Interviewer: The target is a glutamine amidotransferase domain-containing protein: MKNIIIINNNLDKNNLKFVKPLMKVVRCPEIHYAEITPEILEDYHGIILSGTPLSDIDAVKRNTPYYQWLKDTDKAVLGICAGHQIIAKIFGSRIIHRKEKHVGMCEVFVDDPHPILNGCSNSFIVYHLHMDVVALPKIFNLLVYSHDQEVELMKHQSKPIWGVQFHPERTKKGRLILHNFIQLV

The starting nanobody is: QVQLQESGGGLVQAGGSLRLSCAASGGIRNIGIMAWFRQAPGKAREFAAGIIRRTEDTDYEDSVKGRFTISRDNAKNTMYLQMNSLKPEDTAVYYCAAQPAGARSFPRDESDVDYWGKGTQVTVSS

This is the structural model for those sequences.
Amino acid sequence: MKNIIIINNNLDKNNLKFVKPLMKVVRCPEIHYAEITPEILEDYHGIILSGTPLSDIDAVKRNTPYYQWLKDTDKAVLGICAGHQIIAKIFGSRIIHRKEKHVGMCEVFVDDPHPILNGCSNSFIVYHLHMDVVALPKIFNLLVYSHDQEVELMKHQSKPIWGVQFHPERTKKGRLILHNFIQLV
Amino acid sequence: QVQLQESGGGLVQAGGSLRLSCAASGGIRNIGIMAWFRQAPGKAREFAAGIIRRTEDTDYEDSVKGRFTISRDNAKNTMYLQMNSLKPEDTAVYYCAAQPAGARSFPRDESDVDYWGKGTQVTVSS
């Protein structure tokens, strides 16, 4: 049996707004980002990095220093929204600041089929709740993109590390992606 | 990794034409924007033309508008720069350049570029 943990990226460790919906789908414990140690992570095979509210404009900059272990991990990892952006930064890419919020349902398109997308059509509807986006890191592949050419789902070329800009817990196809991640752990 | 290889440079008389090619390999799906930069002797590399891979929208530096045309051949993963009405001031090393998926704006200077080719010399004689 594979053990999975959600890392809560919210500043306040008692704020589970972005974590509880994930816990209902994945059914796993959570831990605050500031409480992570390599010793704690040894008990887990899969790790999910949560998103944060739009109002937390410092989340990625504040939290990224706690994630240097991503460079050397052999664990399966899925970063969601802020977690996706943290992964991009850890792996040497940049955050692209946008002026307009992306809130609500949006159509996205599969660029490169992958088992994490099993059961998804060539395009599908996702839920956005972000402003900033990422440039694809050099050692990642693009799997899903938007009309605006945003990186919606990316995968490290050789490690089981994925980043997703949308909130998969909010839609039927997104929850399918979460179940596929669990199977890939 | 993405690799870029230029070809088609050479010597041409003023008023002439030349077509540059850039072959891309090693992860084409991961490229968002392709561009040509040029470097005149003693100067920094400057943006000349760019194309967005998926939409094929283009942009040009003012000094080359109407004379240069950027295009792509989707089947060959190749970008082209058709250069017409060449002037001696077009003499430069021309570099193929690229930005990754997710990039939203054409590069304005060399610090905005993630991938470089080796360059090809274009010399325009008067």
């Amino acid at each position: 049996m594979k053990n999975i943990i959600i890392i809560n990226n919210n500043l306040d460790k008692n704020n589970l707004k972005f974590v509880k919906p994930l816990m209902k789908v994945v059914r796993c414990p959570e831990i605050h980002y500031a409480e992570i140690t390599p010793e704690i992570l040894e008990d887990y095979h899969g790790i999910i990095l949560s998103g944060t509210p739009l109002s937390d404009i410092d989340a990625v900059k504040r939290n990224t220093p706690y994630y240097q272990w991503l460079k050397d991990t052999d664990k399966a990892v899925l970063g969601i929204c802020a977690g996706h952006q943290i992964i991009a930064k850890i792996f040497g890419s940049r955050i692209i600041h946008r002026k307009e919020k992306h809130v609500g349902m949006c159509e996205v398109f599969v660029d490169d089929p992958h088992p994490i997308l099993n059961g998804c059509s060539n395009s599908f509807i996702v839920y956005h709740l972000h402003m900033d986006v990422v440039a694809l890191p050099k050692i990642f592949n693009l799997l899903v993109y938007s009309h605006d050419q945003e990186v919606e789902l990316m995968k490290h070329q050789s490690k089981p590390i994925w980043g997703v800009q949308f909130h998969p817990e909010r839609t039927k196809k997104g929850r399918l992606i979460l179940h596929n991640f669990i199977q890939l752990v | 990794q993405v690799q870029l290889q230029e070809s088609g440079g050479g010597l041409v008389q003023a008023g002439g034409s030349l077509r540059l090619s850039c072959a891309a390999s090693g992860g084409i799906r991961n490229i968002g924007i392709m561009a040509w930069f040029r470097q005149a002797p003693g100067k920094a590399r400057e943006f000349a033309a760019g194309i967005i891979r998926r939409t094929e929208d283009t942009d040009y530096e003012d000094s080359v508008k109407g004379r240069f045309t950027i295009s792509r051949d989707n089947a060959k993963n190749t970008m082209y720069l058709q250069m017409n009405s060449l002037k001696p001031e077009d003499t430069a090393v021309y570099y193929c350049a690229a930005q990754p998926a997710g990039a939203r704006s054409f590069p304005r200077d060399e610090s905005d570029v993630d991938y470089w080719g080796k360059g090809t010399q274009v010399t325009v004689s008067s």

How does it sit?

Designer: Every structure and binding effect here is inferred by computation, not observed. Numbering runs sequentially along each chain. In CDR1, Asn30 hydrogen-bonds to target Phe140, Asn141 and Leu142. CDR2's Arg54 pairs with target Asp111, while CDR3 lies along target Leu136 and Lys138.

Interviewer: Binder Thr55 grazes target Gln149, and binder Asp112 grazes target Arg94. Does Thr55Phe + Asp112Val improve or worsen binding?

Designer: The prediction is worse, so the parent stays. Phe55 rests against target His147 and Val112 remains peripheral, but binder Arg104 loses its salt bridge to target Glu150. Neither mutation can be singled out.

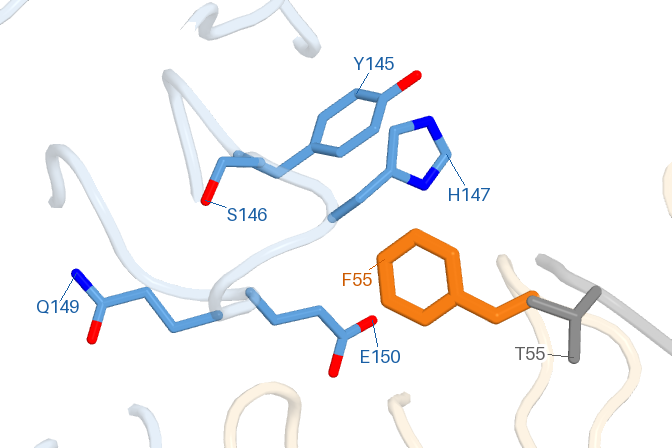
Thr55Phe near target His147 and Gln149, with the old side chain gray, the new one orange and target residues blue. Throughout, dashed lines are the polar contacts of just the one model drawn; the text goes by what most predictions agree on, which may be fewer bonds.

Interviewer: Ala101 packs against target Leu136 and bonds to its backbone; Asp114 engages target Arg94 and Lys138. Could Ala101Gly + Asp114Tyr weaken the interaction?

Designer: Yes, it likely weakens it greatly. No reliable docking emerges. A floppier loop or the lost salt bridge to Arg94 could be responsible.

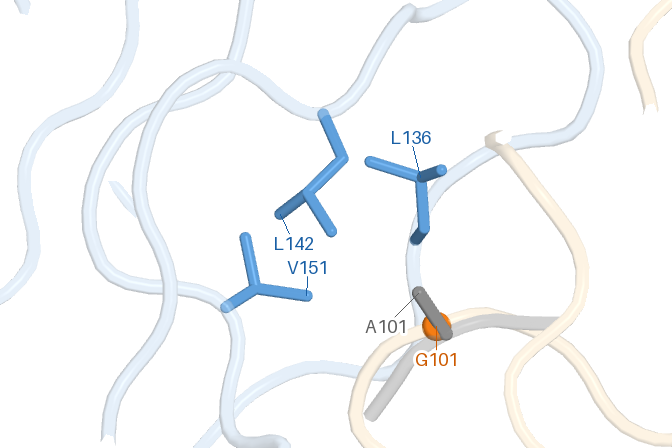
Ala101Gly beside target Leu136, Leu142 and Val151.

Interviewer: Pro100 and Ala101 contact target Leu136, while Ala103 and binder Asp112 brush target Arg94. Does Pro100Ser + Ala101Arg + Ala103Asp + Asp112Asn do anything to binding?

Designer: Yes, predicted binding falls sharply. Arg101 pairs with target Asp111 and Asp103 with target Arg94, though the Arg104 salt bridge goes. Placing charges against greasy target Leu142 and Ile96 may cost more than the new pairs repay.

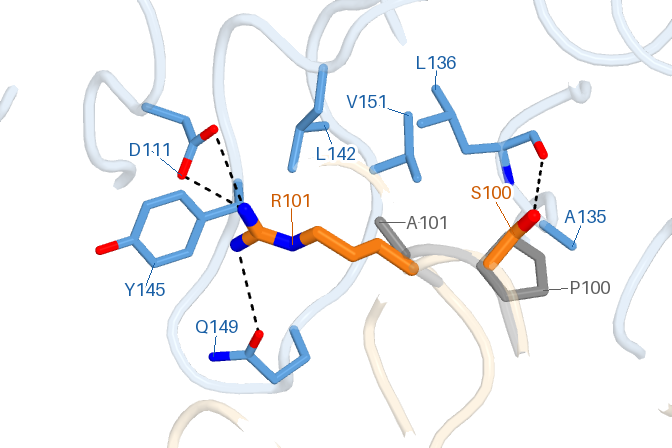
Ala101Arg and Pro100Ser among target Asp111, Leu136, Leu142 and Gln149.

Interviewer: Arg104 pairs with target Glu150, bonds to Asp148's backbone and lies against Arg98. Does Arg104Leu leave binding unchanged?

Designer: No, computed binding goes up, and this mutant becomes the parent. Leu104 packs against target Ile96 and Arg98. Removing the repulsion between arginines and adding nonpolar contact probably outweighs the lost polar bonds.

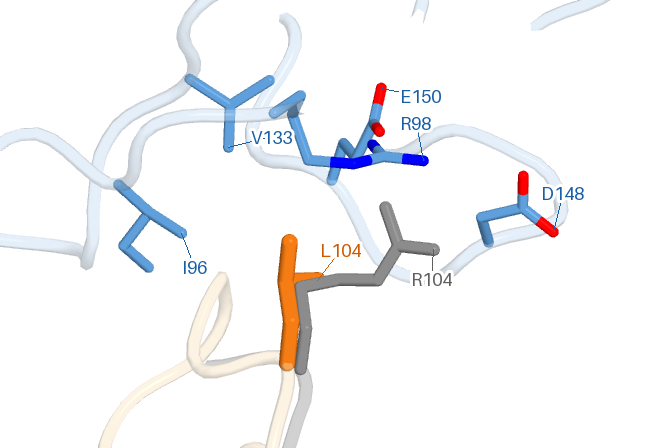
Arg104Leu beside target Ile96, Arg98 and Glu150.

Interviewer: Thr55 skims target Gln149, and Pro100 rests on target Leu136. Is Thr55Lys + Pro100Leu better or worse?

Designer: Better, in the prediction, and both carry forward. Leu100 spans target Leu136 and Lys138, while Lys55 only grazes target His147. Binder Arg54, Ala101 and Gly102 gain contacts with target Glu150 as some other packing is lost. Leucine's longer reach may help, but it is not isolated.

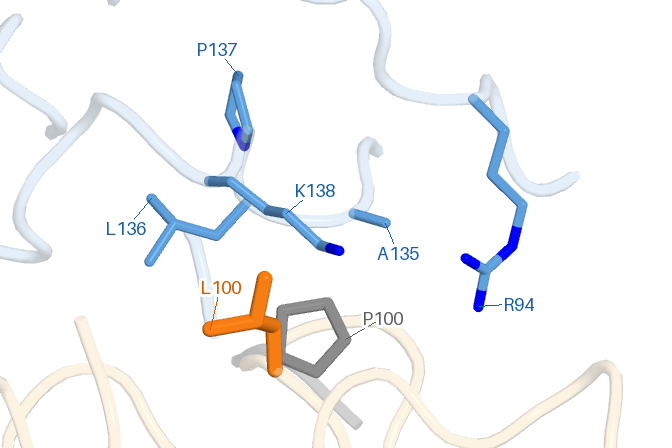
Pro100Leu beside target Leu136, Pro137 and Lys138.

Interviewer: Arg29 now forms a salt bridge and hydrogen bond with target Asp111; Tyr115 brushes target Lys138. Could Arg29Tyr + Tyr115Ser weaken the interaction?

Designer: Yes, a large loss is predicted. Tyr29 lies against target Asp111 and Asp112 without those bonds, Ser115 makes no lasting contact, and Leu100 leaves target Leu136. That acidic patch probably prefers a positive partner.

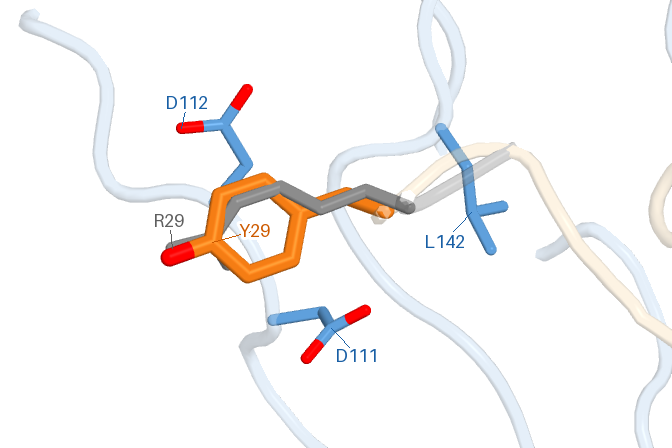
Arg29Tyr near target Asp111, Asp112 and Leu142.

Interviewer: Arg54 pairs with target Asp111 and Glu150, Ala101 and Gly102 also meet Glu150, and Ala103 skims target Ile96. Does Arg54Tyr + Ala101Glu + Gly102Asp + Ala103Gly affect binding at all?

Designer: Yes, the modelled interaction is far weaker, with no trustworthy placement. Removing a positive charge and adding acids near Glu150 plausibly causes repulsion.

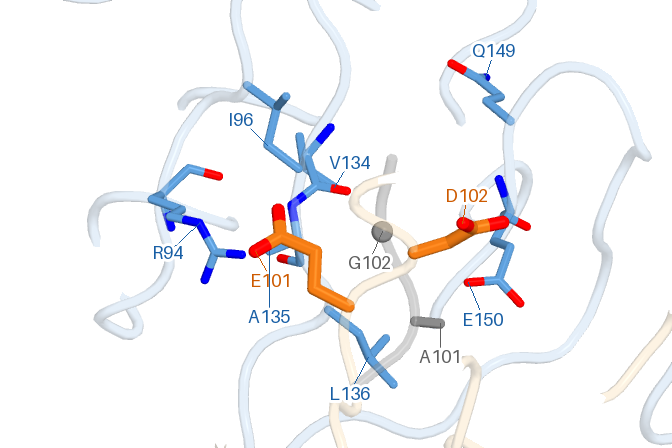
Ala101Glu and Gly102Asp, laid onto the parent's pose, near target Leu136 and Glu150.

Interviewer: Glu56 and Asp109 have no stable target contact. Ala101 meets target Leu136 and Glu150, and Ala103 brushes target Ile96. Does Glu56Pro + Ala101Ile + Ala103Val + Asp109Glu leave binding unchanged?

Designer: No, predicted binding rises, giving a new parent. Ile101 keeps the backbone bond to Leu136 and packs against target Leu136, Leu142 and Gln149. Val103 touches only lightly, Pro56 and Glu109 stay clear, and Arg54 and Gly102 release Glu150. Filling the hydrophobic patch is a plausible reason, though the mutations share the credit.

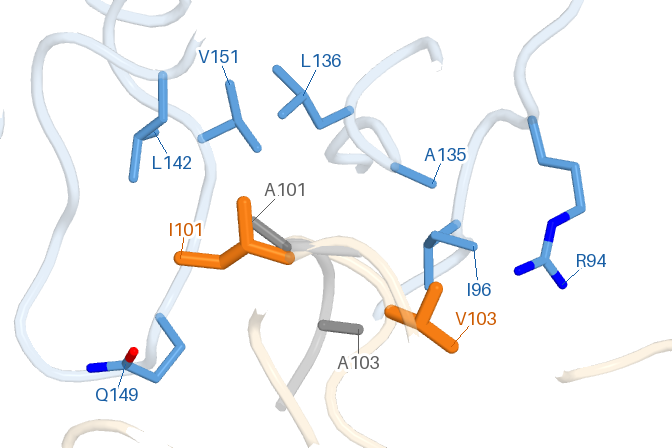
Ala101Ile and Ala103Val among target Ile96, Leu136, Leu142 and Gln149.

Interviewer: Arg54 holds target Asp111 and Tyr145, Ile101 covers that patch, Gly102 skims target Val134 and Ala135, and Leu104 meets target Arg98, Gln149 and Glu150. Does Arg54Ser + Ile101Val + Gly102Ser + Leu104Ile help or hurt?

Designer: It is expected to hurt badly, and the docking becomes uncertain. Even conservative swaps might disturb a close fit, and Ser54 cannot form the salt bridge.

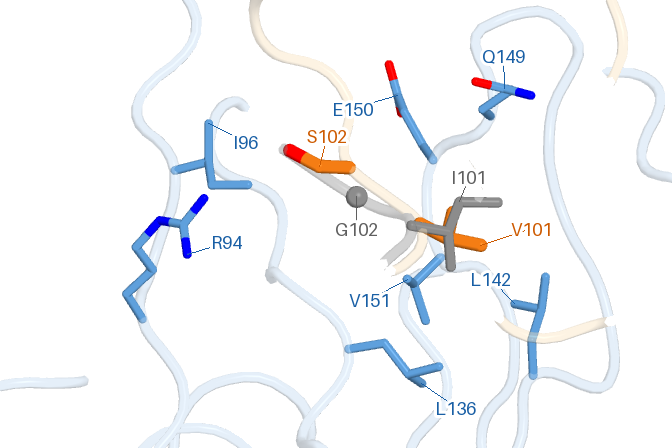
Ile101Val and Gly102Ser near target Ile96, Leu136 and Gln149.

Interviewer: Leu100 spans target Leu136 and Lys138, with Arg54, Ile101 and Gly102 as before. Could Arg54Leu + Leu100Phe + Ile101Thr + Gly102Leu weaken the interaction?

Designer: Yes, it likely weakens it severely, leaving no dependable pose. Lost charge at 54, polarity at 101 and bulk at 100 or 102 are all possible causes.

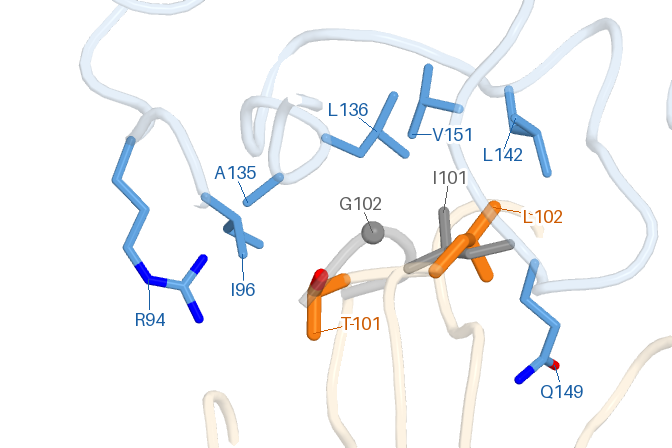
Ile101Thr and Gly102Leu near target Ile96, Ala135 and Leu136.

Interviewer: Ile52 and Leu104 pack against target Gln149, Arg54 pairs with target Asp111, and Tyr115 grazes target Lys138. Does Ile52Phe + Arg54Ser + Leu104Phe + Tyr115Phe do anything to binding?

Designer: Yes, computed binding drops steeply. Phe104 reaches target Ile96 and Val133, Ser54 bonds to Gln149, and binder Arg53 takes over Asp111. But Phe52 and Lys55 loosen from Gln149, so poorer CDR2 packing may contribute.

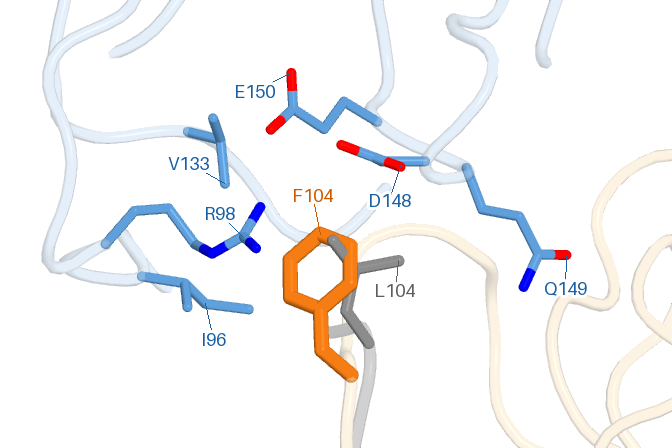
Leu104Phe among target Ile96, Arg98, Val133 and Glu150.

Interviewer: Ile101 sits against target Leu136 and Leu142, and Asp114's backbone bonds to target Lys138. Does Ile101Tyr + Asp114Glu leave binding unchanged?

Designer: No, predicted binding goes far down. Tyr101 adds contacts with target Tyr145 and Glu150, and Glu114 trades the backbone bond for a salt bridge to Lys138. These richer contacts do not explain the loss.

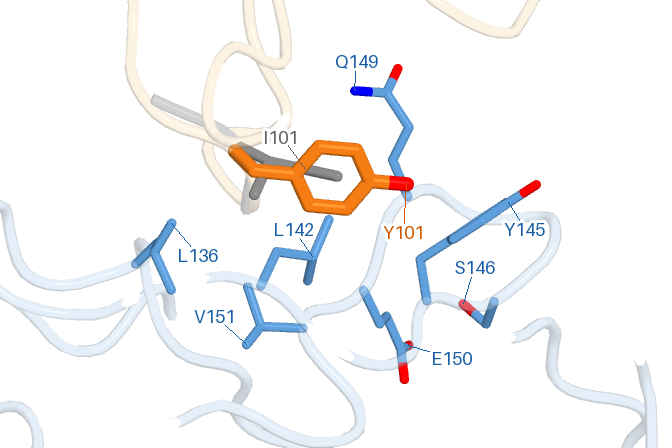
Ile101Tyr among target Leu136, Leu142, Tyr145 and Glu150.

Interviewer: Arg29 holds target Asp111, Asn30 bonds along target Phe140 to Leu142, and Leu100 and Tyr115 touch target Lys138. Does Arg29Asp + Asn30Gln + Leu100Met + Tyr115Asn improve or worsen binding?

Designer: The prediction is much worse, without a credible arrangement. Asp29 would face an acidic patch, and the longer Gln30 may miss asparagine's hydrogen bonds.

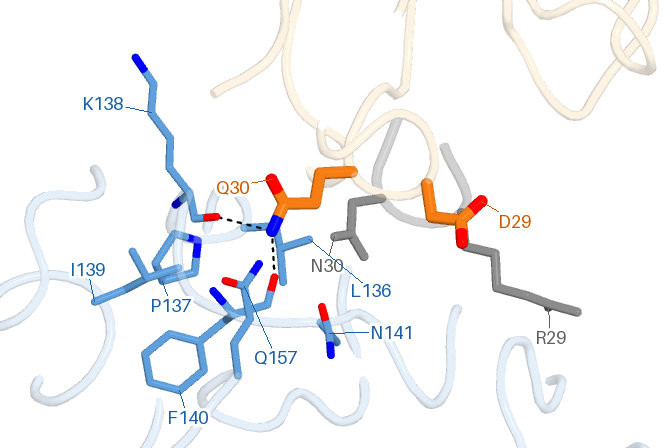
Asn30Gln and Arg29Asp near target Lys138, Phe140 and Asn141.

Interviewer: Arg29 and Arg54 share target Asp111, with Asn30 and Tyr115 as before. Could Arg29Lys + Asn30Glu + Arg54Lys + Tyr115Asn weaken the interaction?

Designer: Yes, probably by a lot, and no convincing complex forms. The lysines keep the charge but may lack arginine's bonding geometry, while Glu30 cannot donate side-chain hydrogen bonds to the target backbone.

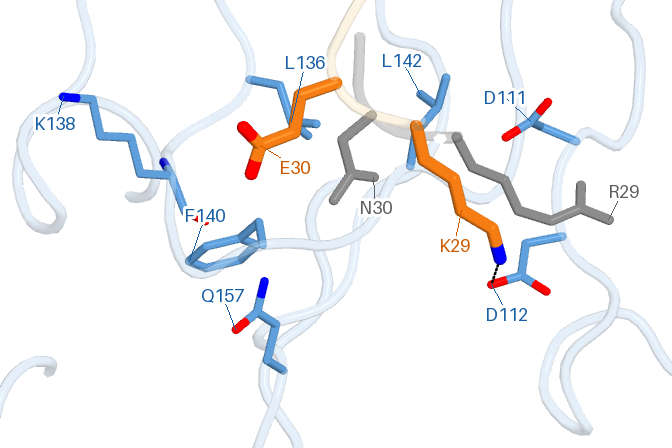
Asn30Glu and Arg29Lys near target Asp111, Phe140 and Leu142.

Interviewer: Gly102 lightly touches target Ile96, Val133, Val134, Ala135, Gln149 and Val151. Does Gly102Ala do anything to binding?

Designer: Yes, predicted binding collapses, along with confidence in the pose. There may be no room for even a methyl, or the loop may need glycine's backbone angles. Either fits the losses in the mutants carrying Asp, Ser or Leu here.

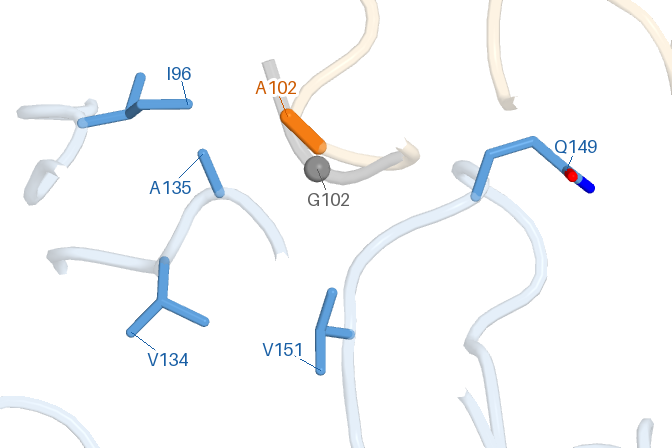
Gly102Ala beside target Ile96, Val134, Ala135 and Val151.

Interviewer: Which design comes out best?

Designer: The one carrying Thr55Lys + Glu56Pro + Pro100Leu + Ala101Ile + Ala103Val + Arg104Leu + Asp109Glu. It has a confidently modelled interface and is predicted to bind far better than the start: QVQLQESGGGLVQAGGSLRLSCAASGGIRNIGIMAWFRQAPGKAREFAAGIIRRKPDTDYEDSVKGRFTISRDNAKNTMYLQMNSLKPEDTAVYYCAAQLIGVLSFPREESDVDYWGKGTQVTVSS

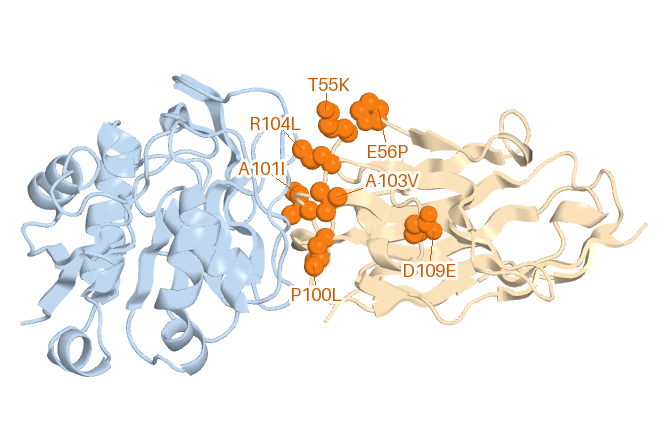
The final complex, with target pale blue, binder pale orange and changed side chains as orange spheres.

Interviewer: So what does this target want?

Designer: The predictions favor an aliphatic CDR3: Leu100 and Ile101 over target Leu136, and Leu104 rather than a positive charge beside target Arg98. They also favor glycine at 102. Only the preferences at 102 and 104 rest on single mutations.

Around that core, the favored design keeps Arg29 and Arg54 against target Asp111, Asn30 bonded along target Phe140 to Leu142, Ile52 and Lys55 on target Gln149, and Asp114's backbone on target Lys138. The predictions discourage any side chain at 102 and, less certainly, charged or aromatic residues at 101 and replacing those CDR1 and CDR2 anchors. Extra contacts alone do not ensure better predicted binding.